Nanobody mutations against a Bacillota DUF5348 protein

The target is a DUF5348 domain-containing protein from Bacillota.

Target sequence: MHHVHQLVYCPSSKRWHAYEGENYCCPILAGDVICIRVQDRYFPARVERDTRWYLLIGDDKFVLHPKQKYDTILLF

Starting nanobody, numbered sequentially along the chain: EVQLVESGGGLVQTGDSLRLSCAASGSGSIIDGWAWFRQAPGKQRELVARVTLRGGTNYADFAKVRFTISRDTAKQTVYLQMSSLRPEDTAVYYCAVDVQLRAYWGQGTQVTVSS

All structures and outcomes here are model predictions, not experimental results.

The first step is D98I+A103R, in CDR3. Binder Asp98 touches target Leu75 and Phe76, and binder Ala103 touches Leu75. With these swapped in, the nanobody is predicted to be a much stronger binder, and it becomes the working design. Ile98 adds target Val33, while Arg103 hydrogen-bonds to the Leu75 backbone and lies against Phe76. Replacing a carboxylate with hydrocarbon plausibly suits this nonpolar patch, though neither mutation is isolated.

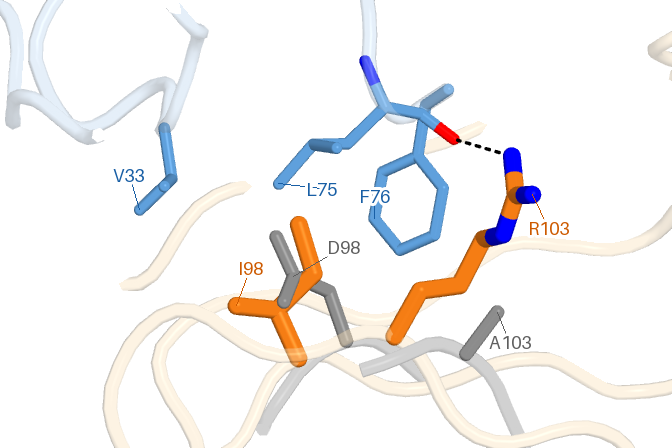
D98I+A103R beside target Val33, Leu75 and Phe76, with old side chains gray, new ones orange and target residues blue. Only one of the repeated predictions is pictured each time, with dashes for its possible hydrogen bonds; only those that persist from model to model count as bonds in the text.

Step 2 is W34M+N58H+R103N. Binder Trp34 grazes target Phe76, Asn58 in CDR2 touches target Pro27, and Arg103 engages target Leu75 and Phe76. Against the working design, the variant's predicted binding is judged worse. Met34 stays marginal, His58 adds target Cys26, and Asn103 keeps the backbone hydrogen bond but loses Phe76. That lost cover may contribute, as may removing a largely inward-facing tryptophan.

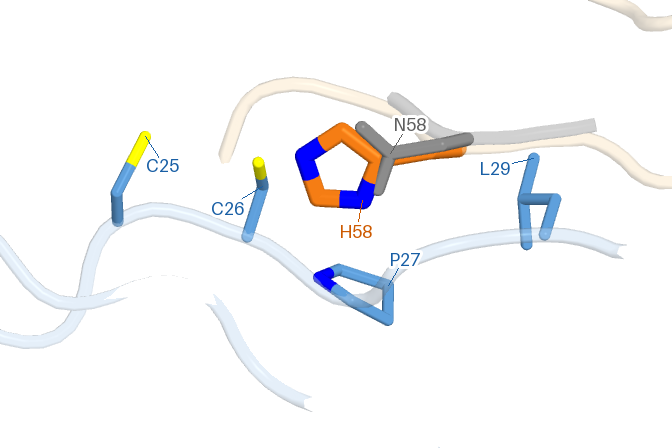
N58H with target Cys25, Cys26, Pro27 and Leu29.

Step 3 is R50K, in CDR2. Binder Arg50 forms a salt bridge with target Asp32, hydrogen-bonds to the target's Pro27 backbone and touches its Phe76. In the model, this binder holds about as strongly as the working design, which stays unchanged. Lys50 keeps the salt bridge and Phe76, and binder Leu47 gains Phe76. The hydrogen bond disappears, suggesting that it matters less than the positive charge.

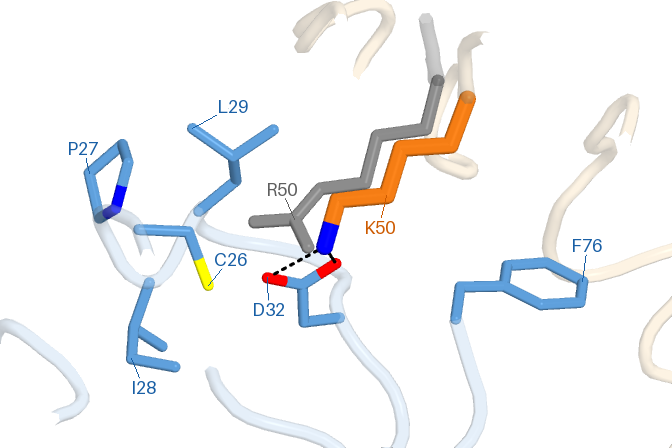
R50K with target Pro27, Asp32 and Phe76.

Step 4, R50P+L53N+N58D, replaces Arg50 and two other CDR2 residues: Leu53, which touches target Arg46, and Asn58, beside target Pro27. The combination is predicted to be strongly affinity-reducing, and no reliable complex emerges. Proline removes the salt bridge and may distort the strand, while Asp58 adds negative charge to a binder facing target Asp32.

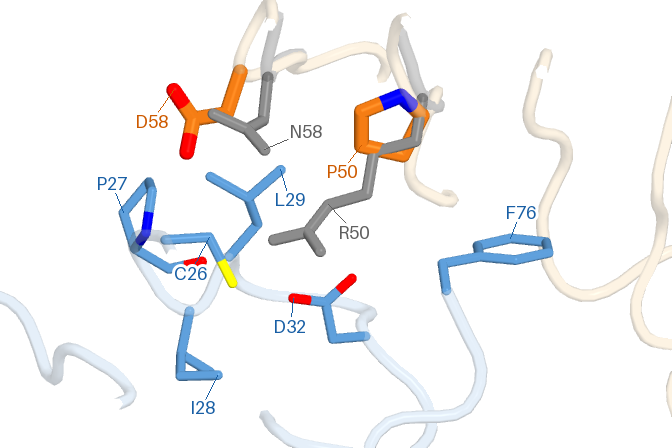
R50P+N58D laid onto the working design's pose, with target Pro27, Asp32 and Phe76.

Step 5 is N58F+I98F+R103W. Binder Asn58 meets target Pro27, while Ile98 and Arg103 share target Leu75 and Phe76. Adding these mutations is expected to make binding far weaker. The model cannot place the variant with confidence. Two new aromatic side chains in CDR3 may crowd Phe76, but the three effects cannot be separated here.

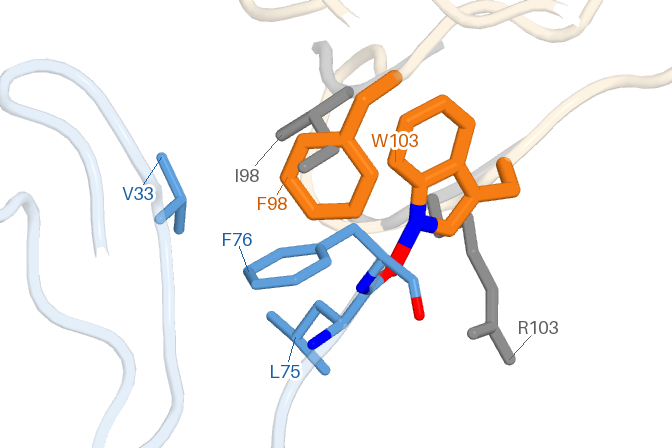
I98F+R103W with target Val33, Leu75 and Phe76.

Step 6 is R54I+R103Y. Binder Arg54, in CDR2, touches target Ala30 and pairs with target Glu48, while Arg103 sits at Leu75 and Phe76. Swapping in both gives a much weaker predicted binder, with no dependable binding geometry. Isoleucine cannot hydrogen-bond to Glu48, and a rigid ring at 103 may fit less well than flexible arginine.

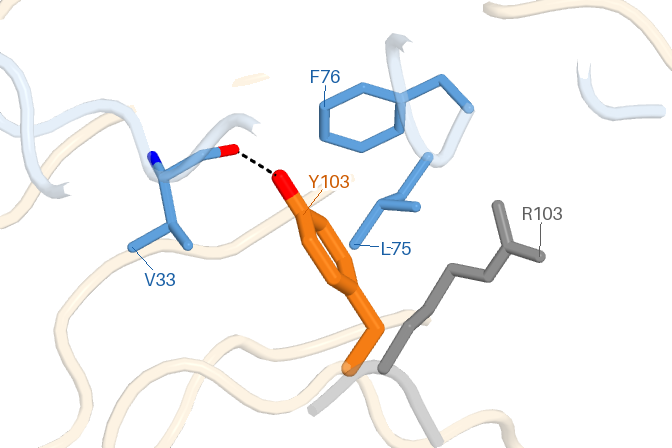
R103Y with target Val33, Leu75 and Phe76.

Step 7 is A96D+I98Q+L101N, all in CDR3. Binder Ala96 touches target Phe76, Ile98 spans target Val33, Leu75 and Phe76, and Leu101 meets target Val33 and Pro44. The variant's computed binding is judged far worse, and its placement is uncertain. Charged and polar groups probably give up water here without finding partners on the nonpolar surface.

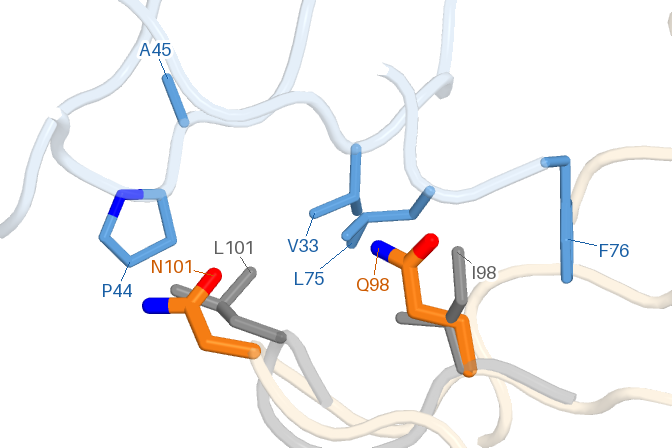
I98Q+L101N laid onto the working design's pose, with target Val33, Pro44, Leu75 and Phe76.

Step 8 is G33E+T52N. Binder Gly33, in CDR1, only brushes target Phe76. Binder Thr52, in CDR2, lies along target Leu29, Gly31 and Asp32 and hydrogen-bonds to the Ala30 backbone. This binder is modelled to hold more weakly than the working design. Glu33 touches Phe76 and hydrogen-bonds to the target's Val33 backbone, but sits close to target Asp32. Asn52 gains a hydrogen bond to that aspartate and loses Leu29, while binder Ile98 and Leu101 both lose Val33. Charge repulsion and poorer packing may outweigh the new bonds.

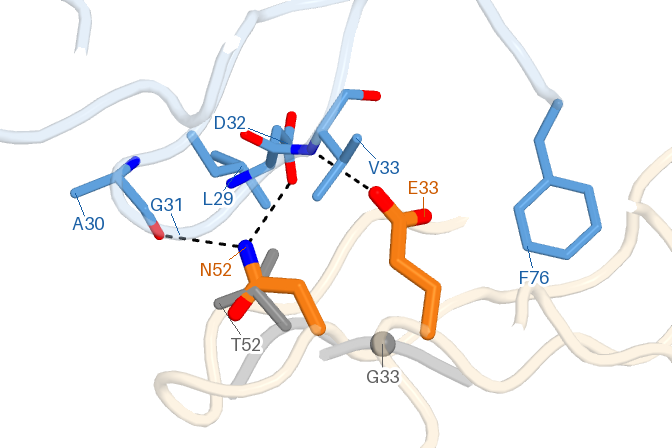
G33E+T52N with target Leu29, Ala30, Asp32, Val33 and Phe76.

Step 9, A96Y, changes the CDR3 alanine that touches target Phe76. The prediction marks it as affinity-reducing. Tyr96 keeps Phe76 and hydrogen-bonds to the target's Leu75 backbone, but binder Ala35 and Phe37 lose Phe76, and Ile98 loses target Val33. The ring probably takes space that Phe76 needs.

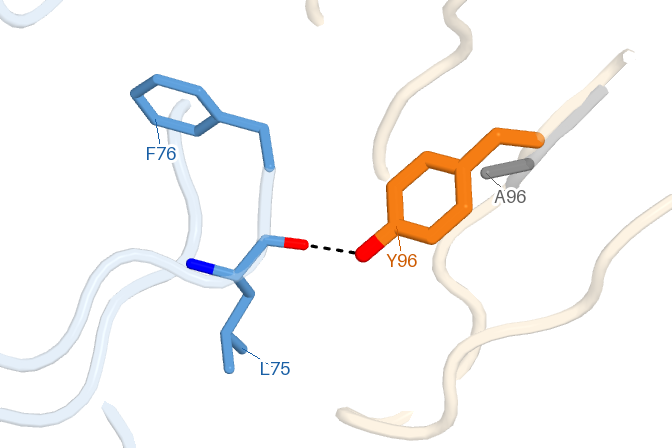
A96Y with target Leu75 and Phe76.

Step 10 is A35F+R50M+N58I. Binder Ala35, in CDR1, touches target Phe76, Arg50 pairs with target Asp32, and Asn58 meets target Pro27. These mutations should, by prediction, make binding much weaker, and no trustworthy complex is obtained. Methionine offers length without charge, and Phe35 may intrude on Phe76; either could be responsible.

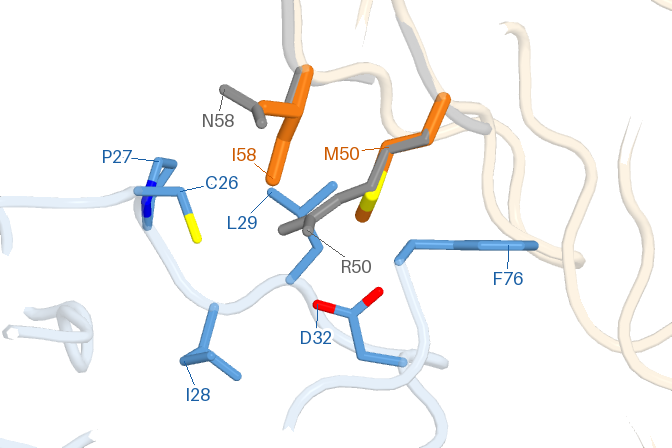
R50M+N58I laid onto the working design's pose, with target Pro27, Asp32 and Phe76.

Step 11, R54Y, replaces the arginine that touches target Ala30 and forms a salt bridge with target Glu48. With tyrosine swapped in, the nanobody ends up a stronger predicted binder and becomes the working design. Tyr54 rests against target Ala30, Gly31 and Glu48 and hydrogen-bonds to Glu48, while binder Leu47 gains target Phe76. A broad ring with a polar tip apparently serves better here than a charge.

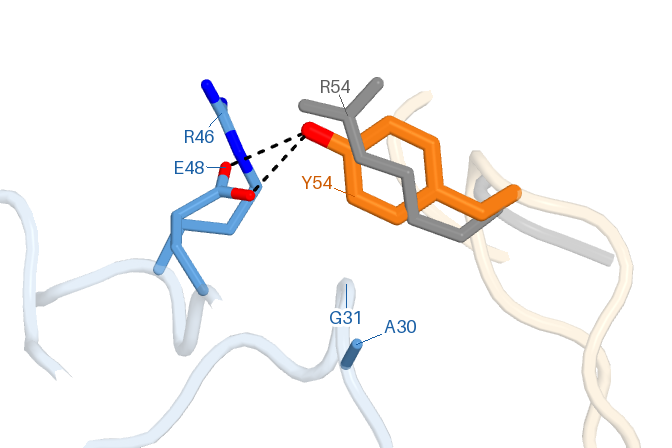
R54Y with target Ala30, Gly31, Arg46 and Glu48.

Step 12, R50V, changes only the arginine that links target Pro27, Asp32 and Phe76. Compared with the working design, its predicted binding is judged far worse, and the model finds no convincing placement. Valine is short and uncharged. Together with the tolerated lysine, this suggests that position 50 needs a long, positive side chain.

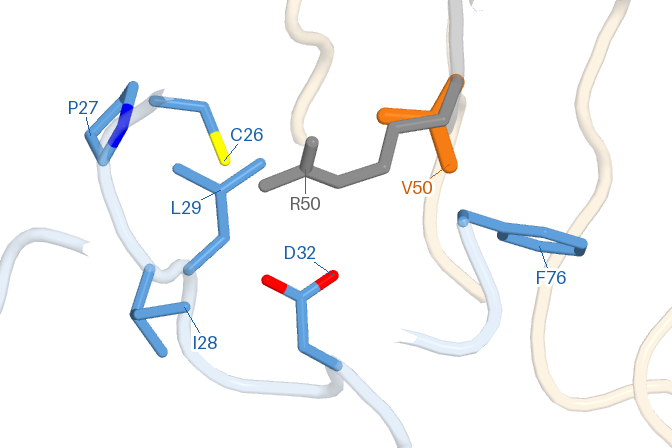
R50V laid onto the working design's pose, with target Pro27, Asp32 and Phe76.

Step 13 is R50Y+L101V, changing the same arginine and the leucine beside target Val33 and Pro44. This binder is computed to hold far more weakly than the working design, with no reliable arrangement. Tyrosine cannot form the salt bridge to target Asp32, which could suffice to explain the loss, so the effect of Val101 is unknown.

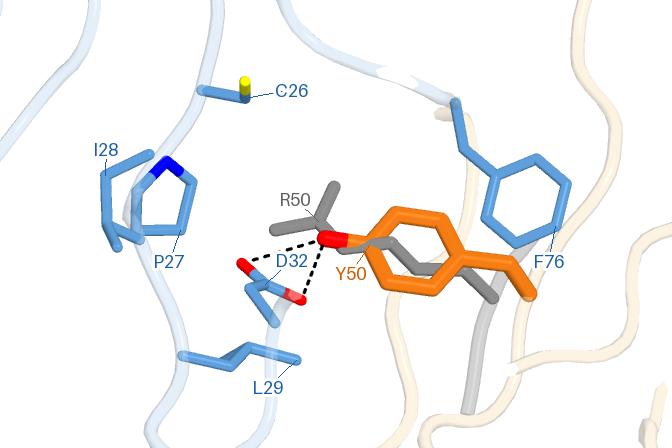
R50Y with target Pro27, Asp32 and Phe76.

Step 14 is D32Y+Y54G+L101M. The binder's own Asp32, in CDR1, skims target Gly31, Val33 and Arg46. Binder Tyr54 covers target Ala30, Gly31 and Glu48, and Leu101 meets target Val33 and Pro44. The predicted effect is strongly affinity-reducing. Tyr32 touches Val33 and hydrogen-bonds to Arg46, and Met101 keeps leucine's partners, but Gly54 makes no consistent contact. Losing Tyr54 is the likeliest cause, though it is not isolated.

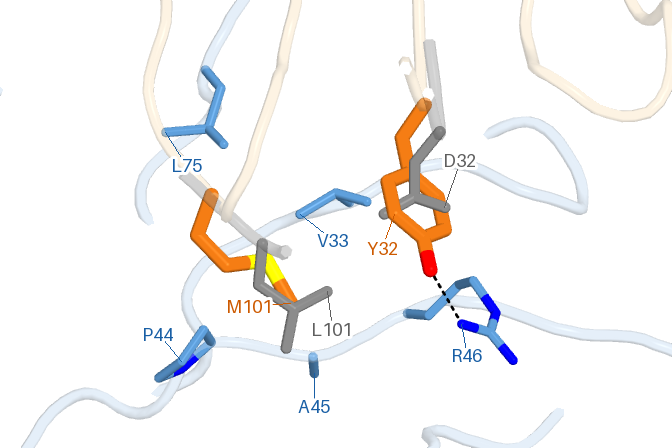
D32Y+L101M with target Val33, Pro44 and Arg46.

Step 15 is L53I+T57I+N58F, in CDR2. Binder Leu53 now only grazes target Gly31 and Arg46, Thr57 brushes target Leu29, and Asn58 touches target Pro27. Adding these mutations is expected to make binding tighter, and all three enter the working design. Both isoleucines remain peripheral, whereas Phe58 lies against target Cys26 and Pro27. Aromatic rings often pair well with proline, but His58 reaches the same residues in step 2, so contacts alone do not explain the gain. The tolerance of Phe58 points to the CDR3 mutations as the problem in step 5.

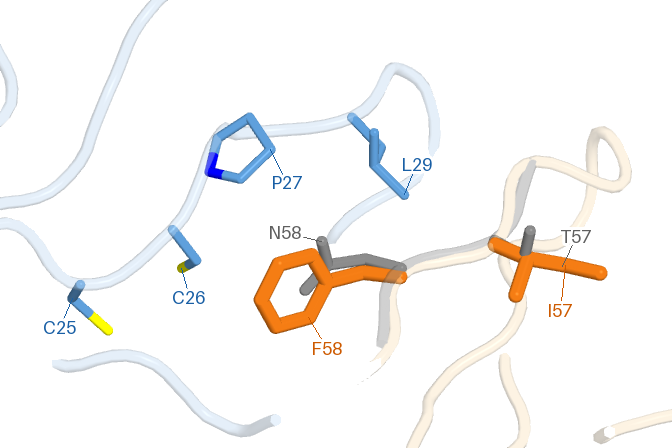
T57I+N58F with target Cys26, Pro27 and Leu29.

Step 16, A35Y, replaces the CDR1 alanine beside target Phe76. Swapping in tyrosine leaves a weaker predicted binder. Tyr35 reaches target Leu75 and Phe76, but binder Ala96, Ile98 and Arg103 all lose Phe76. As at position 96, added bulk seems to displace that ring from its pocket.

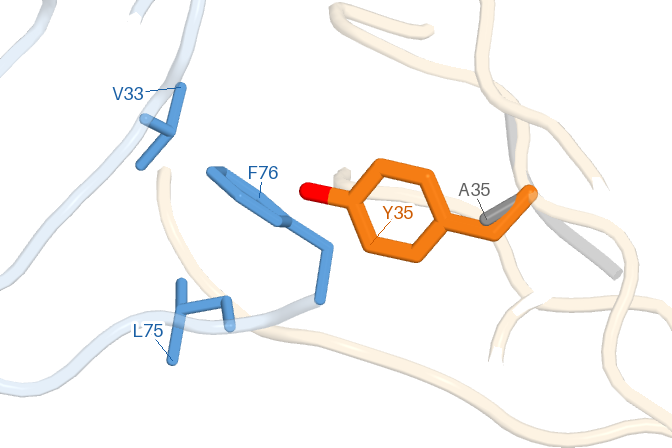
A35Y with target Val33, Leu75 and Phe76.

The best design overall is that of step 15, carrying L53I+R54Y+T57I+N58F+D98I+A103R. It is predicted to bind far better than the start, with a confidently modelled interface.

Final sequence: EVQLVESGGGLVQTGDSLRLSCAASGSGSIIDGWAWFRQAPGKQRELVARVTIYGGIFYADFAKVRFTISRDTAKQTVYLQMSSLRPEDTAVYYCAVIVQLRRYWGQGTQVTVSS

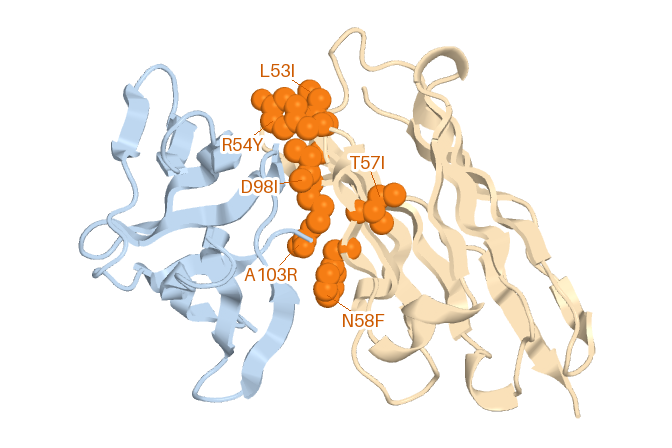
The whole final complex, with the target pale blue, the binder pale orange and side chains that differ from the start as orange spheres.

The predictions favor a binder that encloses target Phe76 without crowding it: small alanines at 35 and 96, Phe37 and Leu47 from the framework, and Ile98 and Arg103 from CDR3, the latter also bonding to the target's Leu75 backbone. Nonpolar Leu101 covers target Val33 and Pro44. In CDR2, they favor arginine or lysine at 50 for target Asp32, tyrosine at 54 for target Ala30, Gly31 and Glu48, and retaining Thr52 along target Leu29 to Asp32. Phe58 against target Cys26 and Pro27 is favored as part of a group. They disfavor an uncharged residue at 50 and large rings at 35 or 96. On the weaker evidence of combined mutations, they also disfavor aromatics at 98 and 103, polar replacements on CDR3's nonpolar face, glycine at 54 and negative charge near target Asp32.